# Antibody side chains against a Bacteroides HNH motif protein

The target is an HNH endonuclease signature motif containing protein from Bacteroides.

Target sequence, possibly a single domain: MPVLILFCLKKFYRTAIIIFSKATLVQDGLRKDASGEYIHRDAYGKAEHPWGWEVDHIKPISEGGTNKLSNLRPLNIPANRGRNN

Starting antibody Fv, numbered sequentially along each chain: VH: DVQLQESGPSLVKPSQTLSLTCSVTGDSITSDQWSWIRKFPGNRLEYMGYVNVSGIAFYNPSLKSRISITRDTSKNQYYLDLNSVTTEDTATYYCANPLLEYWGQGTLVTVSA VL: DIVLTQSPATLSVTPGNSVSLSCRASQSVESFLHWYQQKSHESPRLLIKAASTLASGIPSRFSGSGSGTDFTLSINSVETEDFGMYFCQQYYQQFSTFGGGTKLEIK

Computed backbone of the complex, before any changes:
């Protein structure tokens, strides 16, 4: 693994931890997203995990939202699948 | 205190639909995910599926064509329908929350001609 | 599906002795593993959460360890009320699987 790729992965992981910690605490490692669905700290990007989560824009980019941390939240992947929720 | 109680028939004939109700007290059904689990004779446990906080159901692929999980938020109940049952569906059926700290007492359903 | 293999299938023990029960996963489940006790005609009782966290109301003689693929439930100084079935459950995948169980019985 090239040093640059490892550095980028470390930066993304730290940002993901910060975003995850914005969700409501349930117990160690487990939180609820904005819609009340469970998410787990160690399940970032795991689409096949019941508590897998991804980063979501509070205000969509198409509506003028940004990629600043204040506009990012974690959302449960199973519940958010297909953008029909 | 969250309590779950299963109810429904104890005997179902082959090819019919097994229908069970889980009544939830002590919490709103919309505050959590709710599961159905069954235990076969011989102590094998199978996770059947769940309905999430938003009311979307997810089914074990082994049962996807036969299973339906729904809820009625006004009654604080959720339901299992299992179609086209055979004697191999004889089991004790449990409702539980997904954290599995709260289980119902279980209800034995026998599938017999 | 992740297969959980529990061993031994049956474990005979004299009350007062300590035992360890094994659960091995066919692939890593990290720490997403629960342990349950189930006595005859009762619902499962959660003993250990997330491989090692004692569930509320469970005596401290119970403990869990392991991560990845190899997990152990330990009972220090077995009491007569501890006899029954013990199951592990992985919740790493969307649909959990369970081990086949270990029967703990009096020697």
């Amino acid at each position: 693994m090239p040093v640059l790729i490892l550095f980028c992965l470390k930066k993304f992981y730290r940002t993901a931890i910060i975003i995850f910690s914005k969700a409501t605490l349930v117990q160690d490692g487990l939180r609820k997203d904005a819609s009340g669905e469970y998410i787990h700290r160690d399940a970032y990007g795991k689409a096949e995990h019941p508590w897998g989560w991804e980063v979501d824009h509070i205000k969509p980019i198409s509506e003028g939202g940004t990629n600043k941390l204040s506009n990012l939240r974690p959302l449960n992947i199973p519940a958010n699948r297909g953008r029909n929720n | 205190d969250v309590q779950l109680q299963e109810s429904g028939p104890s005997l179902v004939k082959p090819s019919q639909t097994l229908s069970l109700t889980c009544s939830v007290t002590g919490d709103s059904i919309t505050s959590d995910q709710w599961s159905w689990i069954r235990k076969f004779p011989g102590n094998r446990l199978e996770y059947m599926g769940y309905v999430n906080v938003s009311g979307i159901a997810f089914y074990n692929p082994s049962l996807k064509s036969r299973i339906s999980i729904t809820r009625d938020t006004s009654k604080n109940q959720y339901y299992l329908d299992l179609n086209s049952v055979t004697t191999e569906d004889t089991a004790t059926y449990y409702c539980a929350n997904p954290l599995l700290e709260y289980w119902g007492q279980g209800t034995l359903v026998t599938v017999s001609a | 599906d992740i297969v959980l293999t529990q061993s031994p299938a049956t474990l005979s023990v004299t009350p007062g002795n300590s035992v360890s029960l094994s659960c091995r996963a066919s692939q890593s489940v990290e720490s997403f593993l629960h342990w349950y006790q189930q006595k005859s005609h009762e619902s499962p009782r959660l003993l250990i959460k997330a491989a090692s966290t004692l569930a509320s109301g469970i005596p401290s003689r119970f403990s869990g360890s392991g991560s990845g693929t190899d997990f152990t439930l330990s009972i220090n100084s077995v009491e007569t009320e501890d006899f029954g079935m013990y199951f592990c459950q992985q919740y790493y995948q969307q649909f959990s699987t369970f081990g086949g169980g270990t029967k703990l019985e009096i020697k």

All structures and binding effects here are computed rather than measured, and they may be mistaken.

## 1. Heavy N52D

This swap turns a neutral amide in CDR-H2 into an acid. The starting design, which serves as the reference, has no reliable placement on the target, so heavy N52 has no known partner. The mutant scores below the reference. Its placement is also uncertain, leaving the loss unexplained.

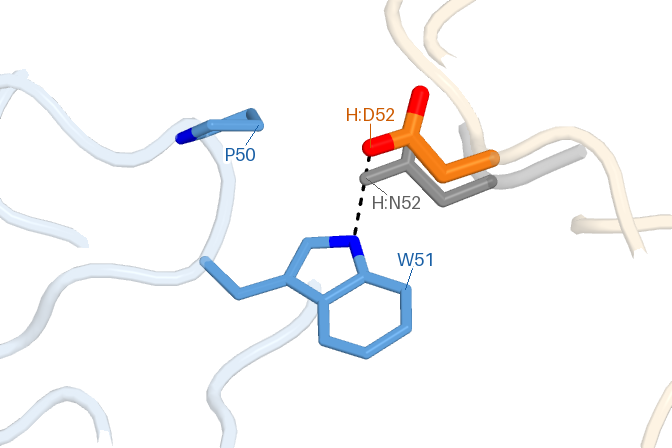
Heavy N52D, with the old side chain in gray, the new one in orange and target P50 and W51 in blue. In every panel, a dashed line is a polar contact in that particular model; the discussion ignores those that don't recur across predictions.

## 2. Heavy N52D and light Y92L

The same acid is paired with leucine in place of a CDR-L3 tyrosine. Neither original residue has assignable contacts. Predicted binding is weaker, and no dependable pose emerges. Heavy N52D also loses alone, so the leucine's own effect is unclear.

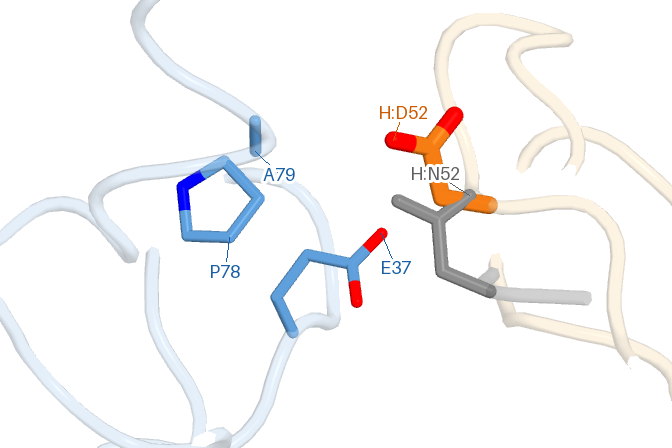
Heavy N52D with target E37, P78 and A79.

## 3. Heavy N52K, V53Y and L99F; light Y91F

CDR-H2 gains a positive charge and a ring, CDR-H3 gains a ring, and CDR-L3 gives up a hydroxyl. What the old residues touch is unknown. Together the swaps are expected to hurt. The complex remains unresolved, and no single swap can be blamed.

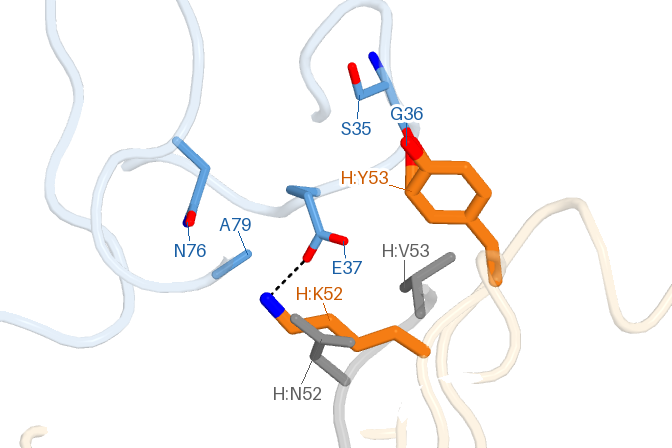
Heavy V53Y and N52K with target S35, G36, E37, N76 and A79.

## 4. Light S31N

A CDR-L1 serine with no established partner becomes a longer amide. The swap is predicted to be harmful in this background. Asparagine offers additional hydrogen-bonding groups, but the model cannot place them reliably.

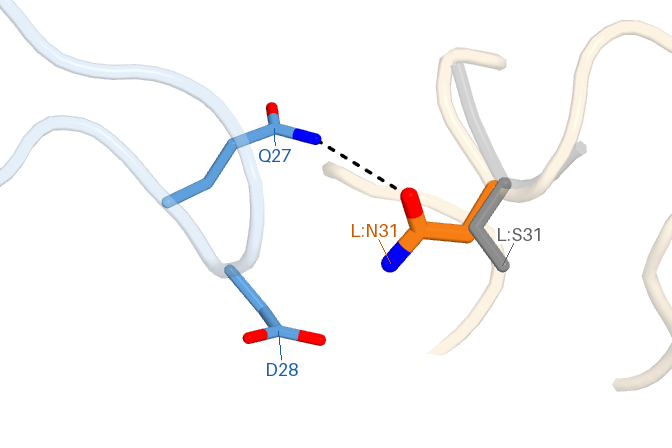
Light S31N with target Q27 and D28.

## 5. Heavy S31D

Here the serine is in CDR-H1, again without defined contacts, and its replacement is negatively charged. This mutant falls below the reference. Its pose is too doubtful to suggest why.

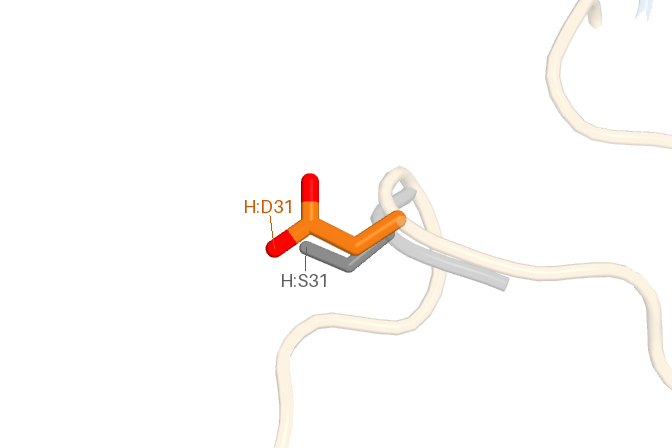
Heavy S31D, with no target residue close enough to be drawn.

## 6. Heavy D32F

A large hydrophobic ring replaces a CDR-H1 aspartate whose partners cannot yet be identified. Predicted binding weakens. With the docking still uncertain, the loss of charge cannot be separated from the gain in bulk.

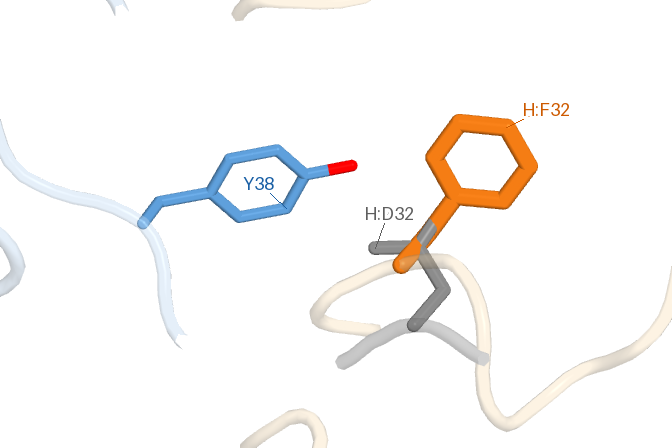
Heavy D32F with target Y38.

## 7. Heavy N52R and V53Q

Neighboring CDR-H2 residues, neither with known contacts, become long polar ones, and the first takes a positive charge. The pair is expected to hurt. No trustworthy interface appears that would explain the result.

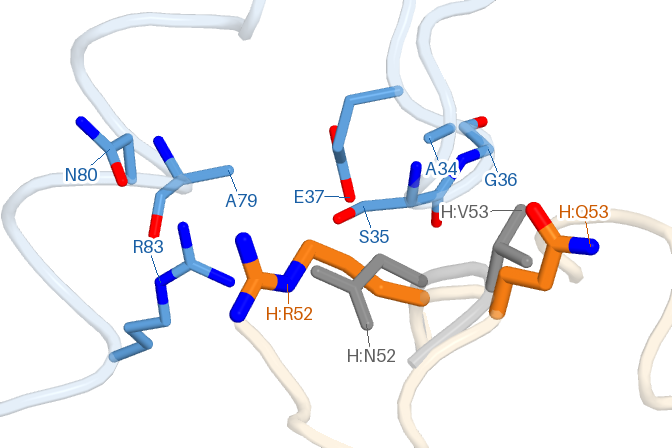
Heavy N52R and V53Q with target A34 to E37, A79, N80 and R83.

## 8. Heavy F58M; light F32L, Y92F and Q94I

Phenylalanines in CDR-H2 and CDR-L1 lose their rings, while CDR-L3 trades polar groups for hydrocarbon. The reference defines contacts for none of them. The combination scores below it. This mutant also lacks a settled pose, so the cause is open.

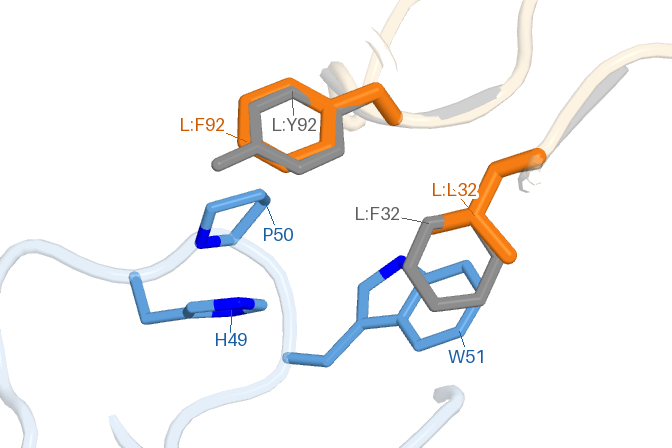
Light F32L and Y92F with target H49, P50 and W51.

## 9. Heavy V53N and light F32T

Hydrophobic residues in CDR-H2 and CDR-L1, both without assigned partners, become small polar ones. The change is predicted to be harmful. Less nonpolar surface is available for burial, but no reliable structure supports that explanation.

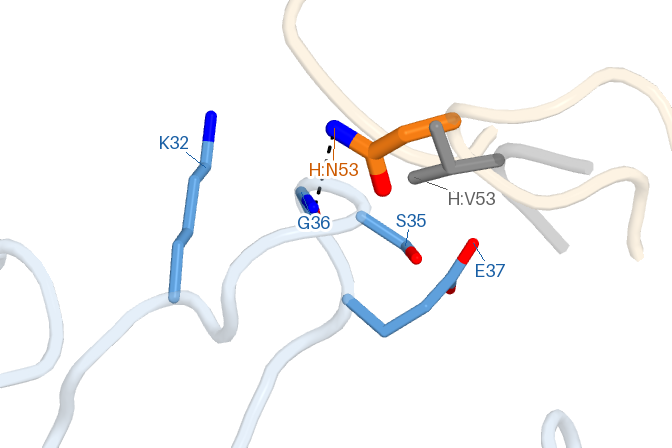
Heavy V53N with target K32, S35, G36 and E37.

## 10. Heavy S54D and light Y92F

An acid replaces a CDR-H2 serine, and a CDR-L3 tyrosine loses its hydroxyl. The partners of both original residues are undetermined. Predicted binding is weaker than for the reference. The orientation stays uncertain, and either swap could be responsible.

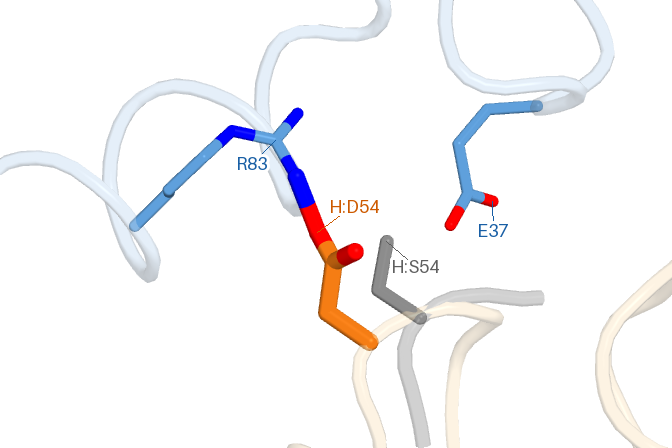
Heavy S54D with target E37 and R83.

## 11. Light Q94P

Proline replaces a flexible CDR-L3 glutamine that has no identifiable contacts. The mutant scores far above the reference and takes its place.

The antibody now has a credible pose, with light P94 resting against the target loop formed by H49, P50 and W51. Proline restricts its own backbone and offers a compact nonpolar surface, so it may both shape CDR-L3 and fit these ring-shaped side chains. Because the swap is made alone, the gain belongs to it.

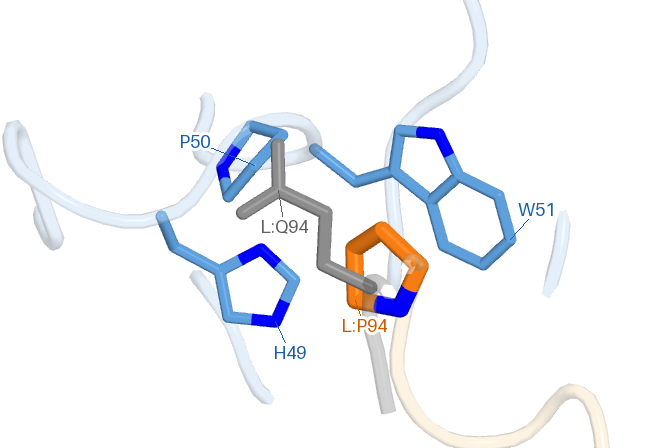
Light Q94P with target H49, P50 and W51.

## 12. Light E30S and Q93G

Light E30, in CDR-L1, forms a salt bridge with target R41 but also lies near the like charge of target D42. Light Q93, in CDR-L3, makes no lasting contact. Shortening both is expected to help, and this mutant becomes the reference.

Light S30 has no persistent partner, while the backbone of light G93 hydrogen-bonds to target H49. Heavy Q33, heavy Y50 and light Y91 gain contacts with target W51. Light P94 leaves target P50 and W51, and light F32 leaves target Q27. Relief of charge repulsion may outweigh the lost salt bridge, or glycine may let the loop settle; the paired swaps cannot distinguish these explanations.

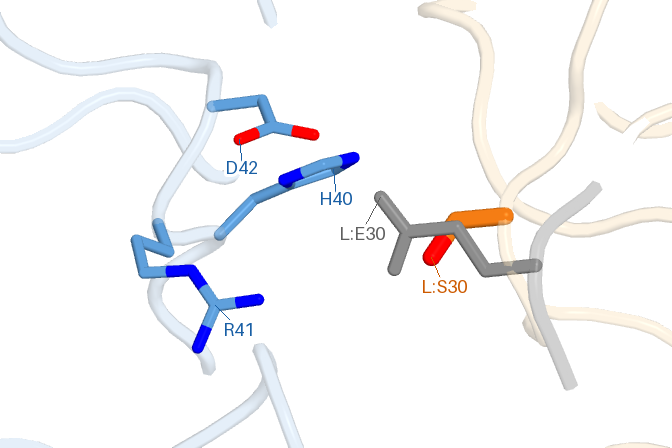
Light E30S with target H40, R41 and D42.

## 13. Heavy Q33P and F58Y; light G93S and F95P

Heavy Q33, in CDR-H1, lies against target Y38 and W51 and hydrogen-bonds to the latter. Heavy F58 touches target P50 and P78. Light G93 bonds to target H49 through its backbone, and light F95 has no steady partner. With these swaps predicted binding is much weaker, so the reference stays.

Heavy P33 retains only target Y38, heavy Y58 retains only target P50, and neither new light residue holds a contact. Heavy Y50 shifts from target W51 to P50, and heavy L99 gains target L30, but heavy D32 loses target Y38 and heavy I56 loses target P78. Proline cannot reproduce glutamine's side-chain hydrogen bond, which plausibly contributes, although no swap is isolated.

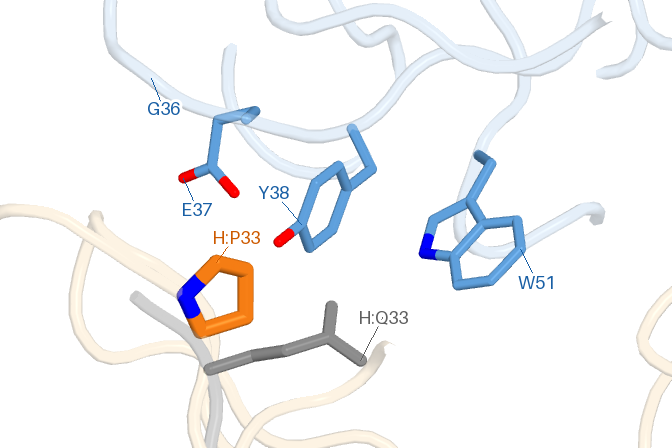
Heavy Q33P with target G36, E37, Y38 and W51.

## 14. Heavy Y50M and E101G; light S31N and F95I

Heavy Y50, in CDR-H2, hydrogen-bonds to target W51, and light S31 only grazes target Q27. Heavy E101 in CDR-H3 and light F95 in CDR-L3 have no consistent target contacts. The set is predicted to be helpful, and all its swaps pass into the new reference.

Heavy M50 lies against target P50, a reasonable partner for a flexible nonpolar chain, and light N31 reaches far enough to hydrogen-bond to target Q27. Heavy G101 and light I95 remain unengaged. Heavy L99 gains target L30, while light G93 loses its bond to target H49. Credit cannot be divided among the swaps. Light S31N loses on its own in mutant 4, so it may need an established pose, or the other swaps may carry it.

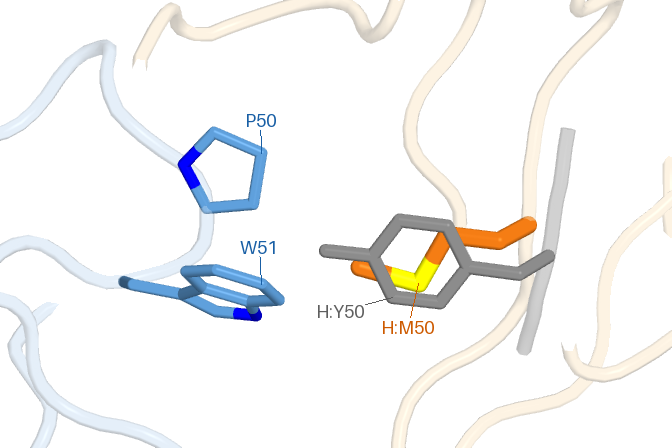
Heavy Y50M with target P50 and W51.

## 15. Heavy I56L

Heavy I56, in CDR-H2, rests against P78 in a target helix, and the swap moves its side-chain branch. The change is predicted to be harmless but brings no clear gain, so isoleucine stays. Leucine keeps the same contact, although heavy L99 loses target W51. This site appears to accept either hydrophobic shape.

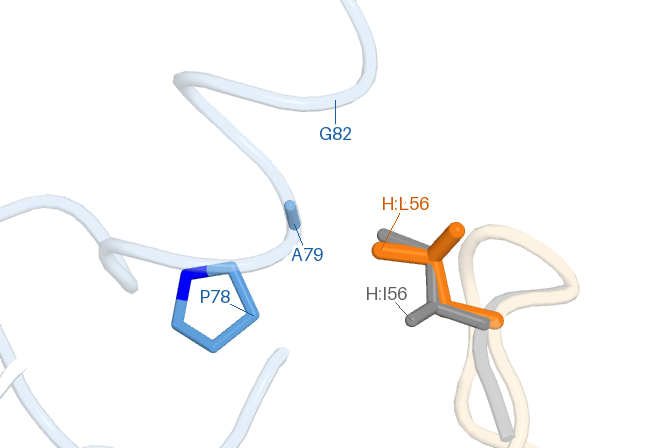
Heavy I56L with target P78, A79 and G82.

## 16. Heavy V53G and light G93E

Heavy V53 touches target E37 and hydrogen-bonds to it through the backbone, while light G93 only brushes target H49. The mutant scores about level with the reference, which is retained.

Heavy G53 preserves the backbone bond, which needs no side chain, and light E93 finds no stable partner. New contacts join heavy S31 to target K32, heavy S54 to target A79, and light P94 to target P50. Meanwhile heavy M50 loses target P50, heavy L99 loses target L30, and heavy N52 loses its hydrogen bond to target E37. These gains and losses may roughly cancel.

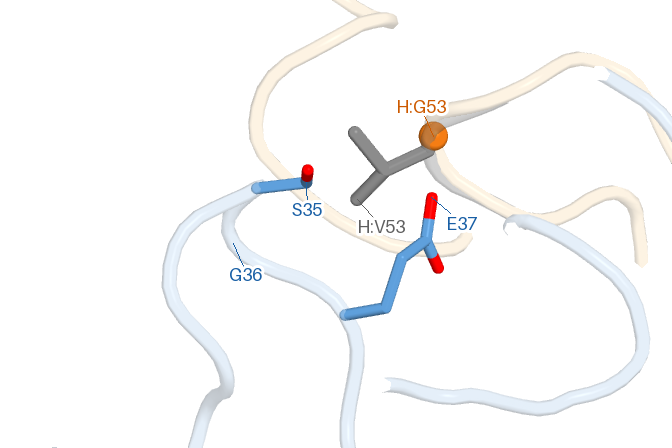
Heavy V53G with target S35, G36 and E37.

## 17. Heavy S31D, L99A and L100I; light A50S

Heavy L99, in CDR-H3, nestles against target L30, Y38 and W51. The others make only glancing contacts: heavy S31 with target K32, heavy L100 with target Y38, and light A50, in CDR-L2, with target Q27. The combination is expected to hurt and is set aside.

Heavy A99 keeps target W51 and adds a backbone bond to target Q27, but no longer reaches L30 or Y38. Heavy D31 and I100 remain peripheral. Light S50 bonds to the backbone of target D28, and heavy N97 to target Y38. Light N31 switches from target Q27 to D28, light F32 moves from target L30 to R41, and light Y91 loses its packing against target Q27. The new hydrogen bonds probably fail to repay the lost hydrophobic contact, though heavy S31D, unfavorable alone in mutant 5, may also contribute.

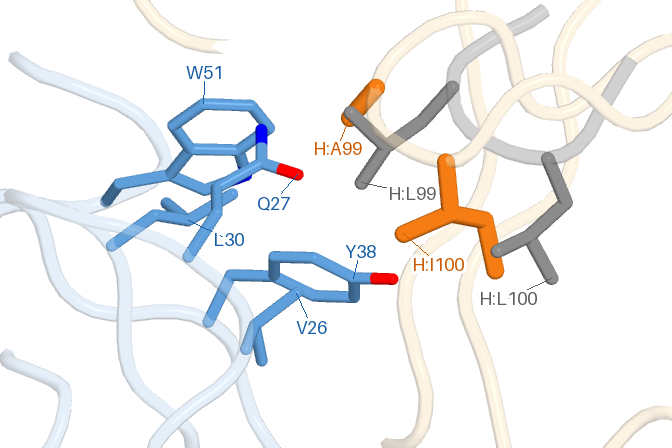
Heavy L99A and L100I with target V26, Q27, L30, Y38 and W51.

## 18. Heavy N52F and V53H

Both original residues lie against target E37 and hydrogen-bond to it, heavy V53 through its backbone. The swaps put aromatic rings at both positions. The mutant scores far below the reference and can no longer be placed reliably. Phenylalanine lacks the hydrogen-bonding amide, and adjacent rings may crowd the target strand, but no dependable contacts confirm this.

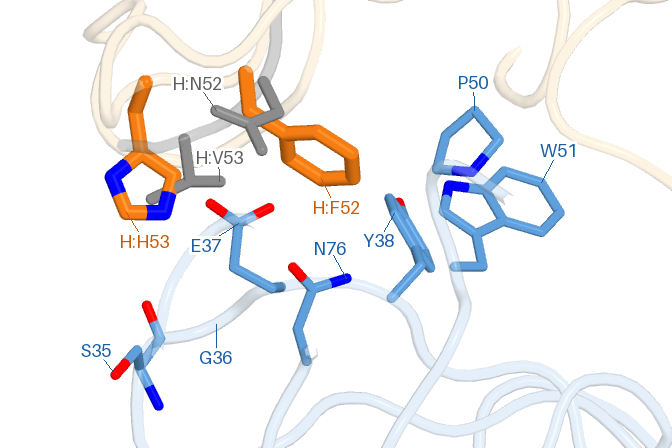
Heavy N52F and V53H with target S35 to Y38, P50, W51 and N76.

## What the target favors

The best design is mutant 14, which carries heavy Y50M and E101G with light E30S, S31N, Q93G, Q94P and F95I. It scores far above the starting design, and its interface is modelled with confidence.

Final sequence: VH: DVQLQESGPSLVKPSQTLSLTCSVTGDSITSDQWSWIRKFPGNRLEYMGMVNVSGIAFYNPSLKSRISITRDTSKNQYYLDLNSVTTEDTATYYCANPLLGYWGQGTLVTVSA VL: DIVLTQSPATLSVTPGNSVSLSCRASQSVSNFLHWYQQKSHESPRLLIKAASTLASGIPSRFSGSGSGTDFTLSINSVETEDFGMYFCQQYYGPISTFGGGTKLEIK

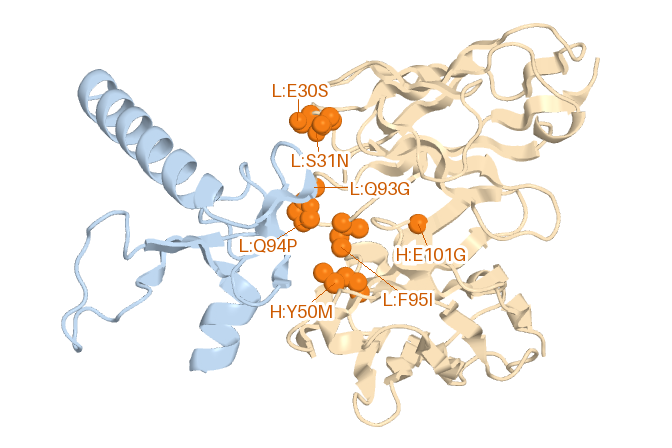
The final complex, with the target in pale blue, the binder in pale orange and side chains that differ from the start as orange spheres.

The predictions favor nonpolar cover for the target's hydrophobic residues. Heavy L99 spans target L30, Y38 and W51, supported by heavy Q33, light F32 and light Y91. Heavy M50 and F58 meet target P50, while F58 and either isoleucine or leucine at heavy 56 cover target P78. Proline at light 94, beside target H49, gives the clearest individual gain.

Compact polar groups suit the surrounding sites. Heavy N52 and S54 and the backbone of heavy 53 hydrogen-bond to target E37. Heavy D32 pairs with target K32 and bonds to Y38, and heavy Q33 bonds to target W51. Light N31 and Y91 bond to target Q27, and light Y92 engages target H40, D42 and H49.

The predictions argue against charge or bulk at heavy 52, an acid at heavy 31, and replacing heavy D32 with phenylalanine. With less certainty, since these are tested only in combinations, they favor keeping glutamine at heavy 33, leucine at heavy 99, and a small neutral residue at light 30 rather than an acid near target D42.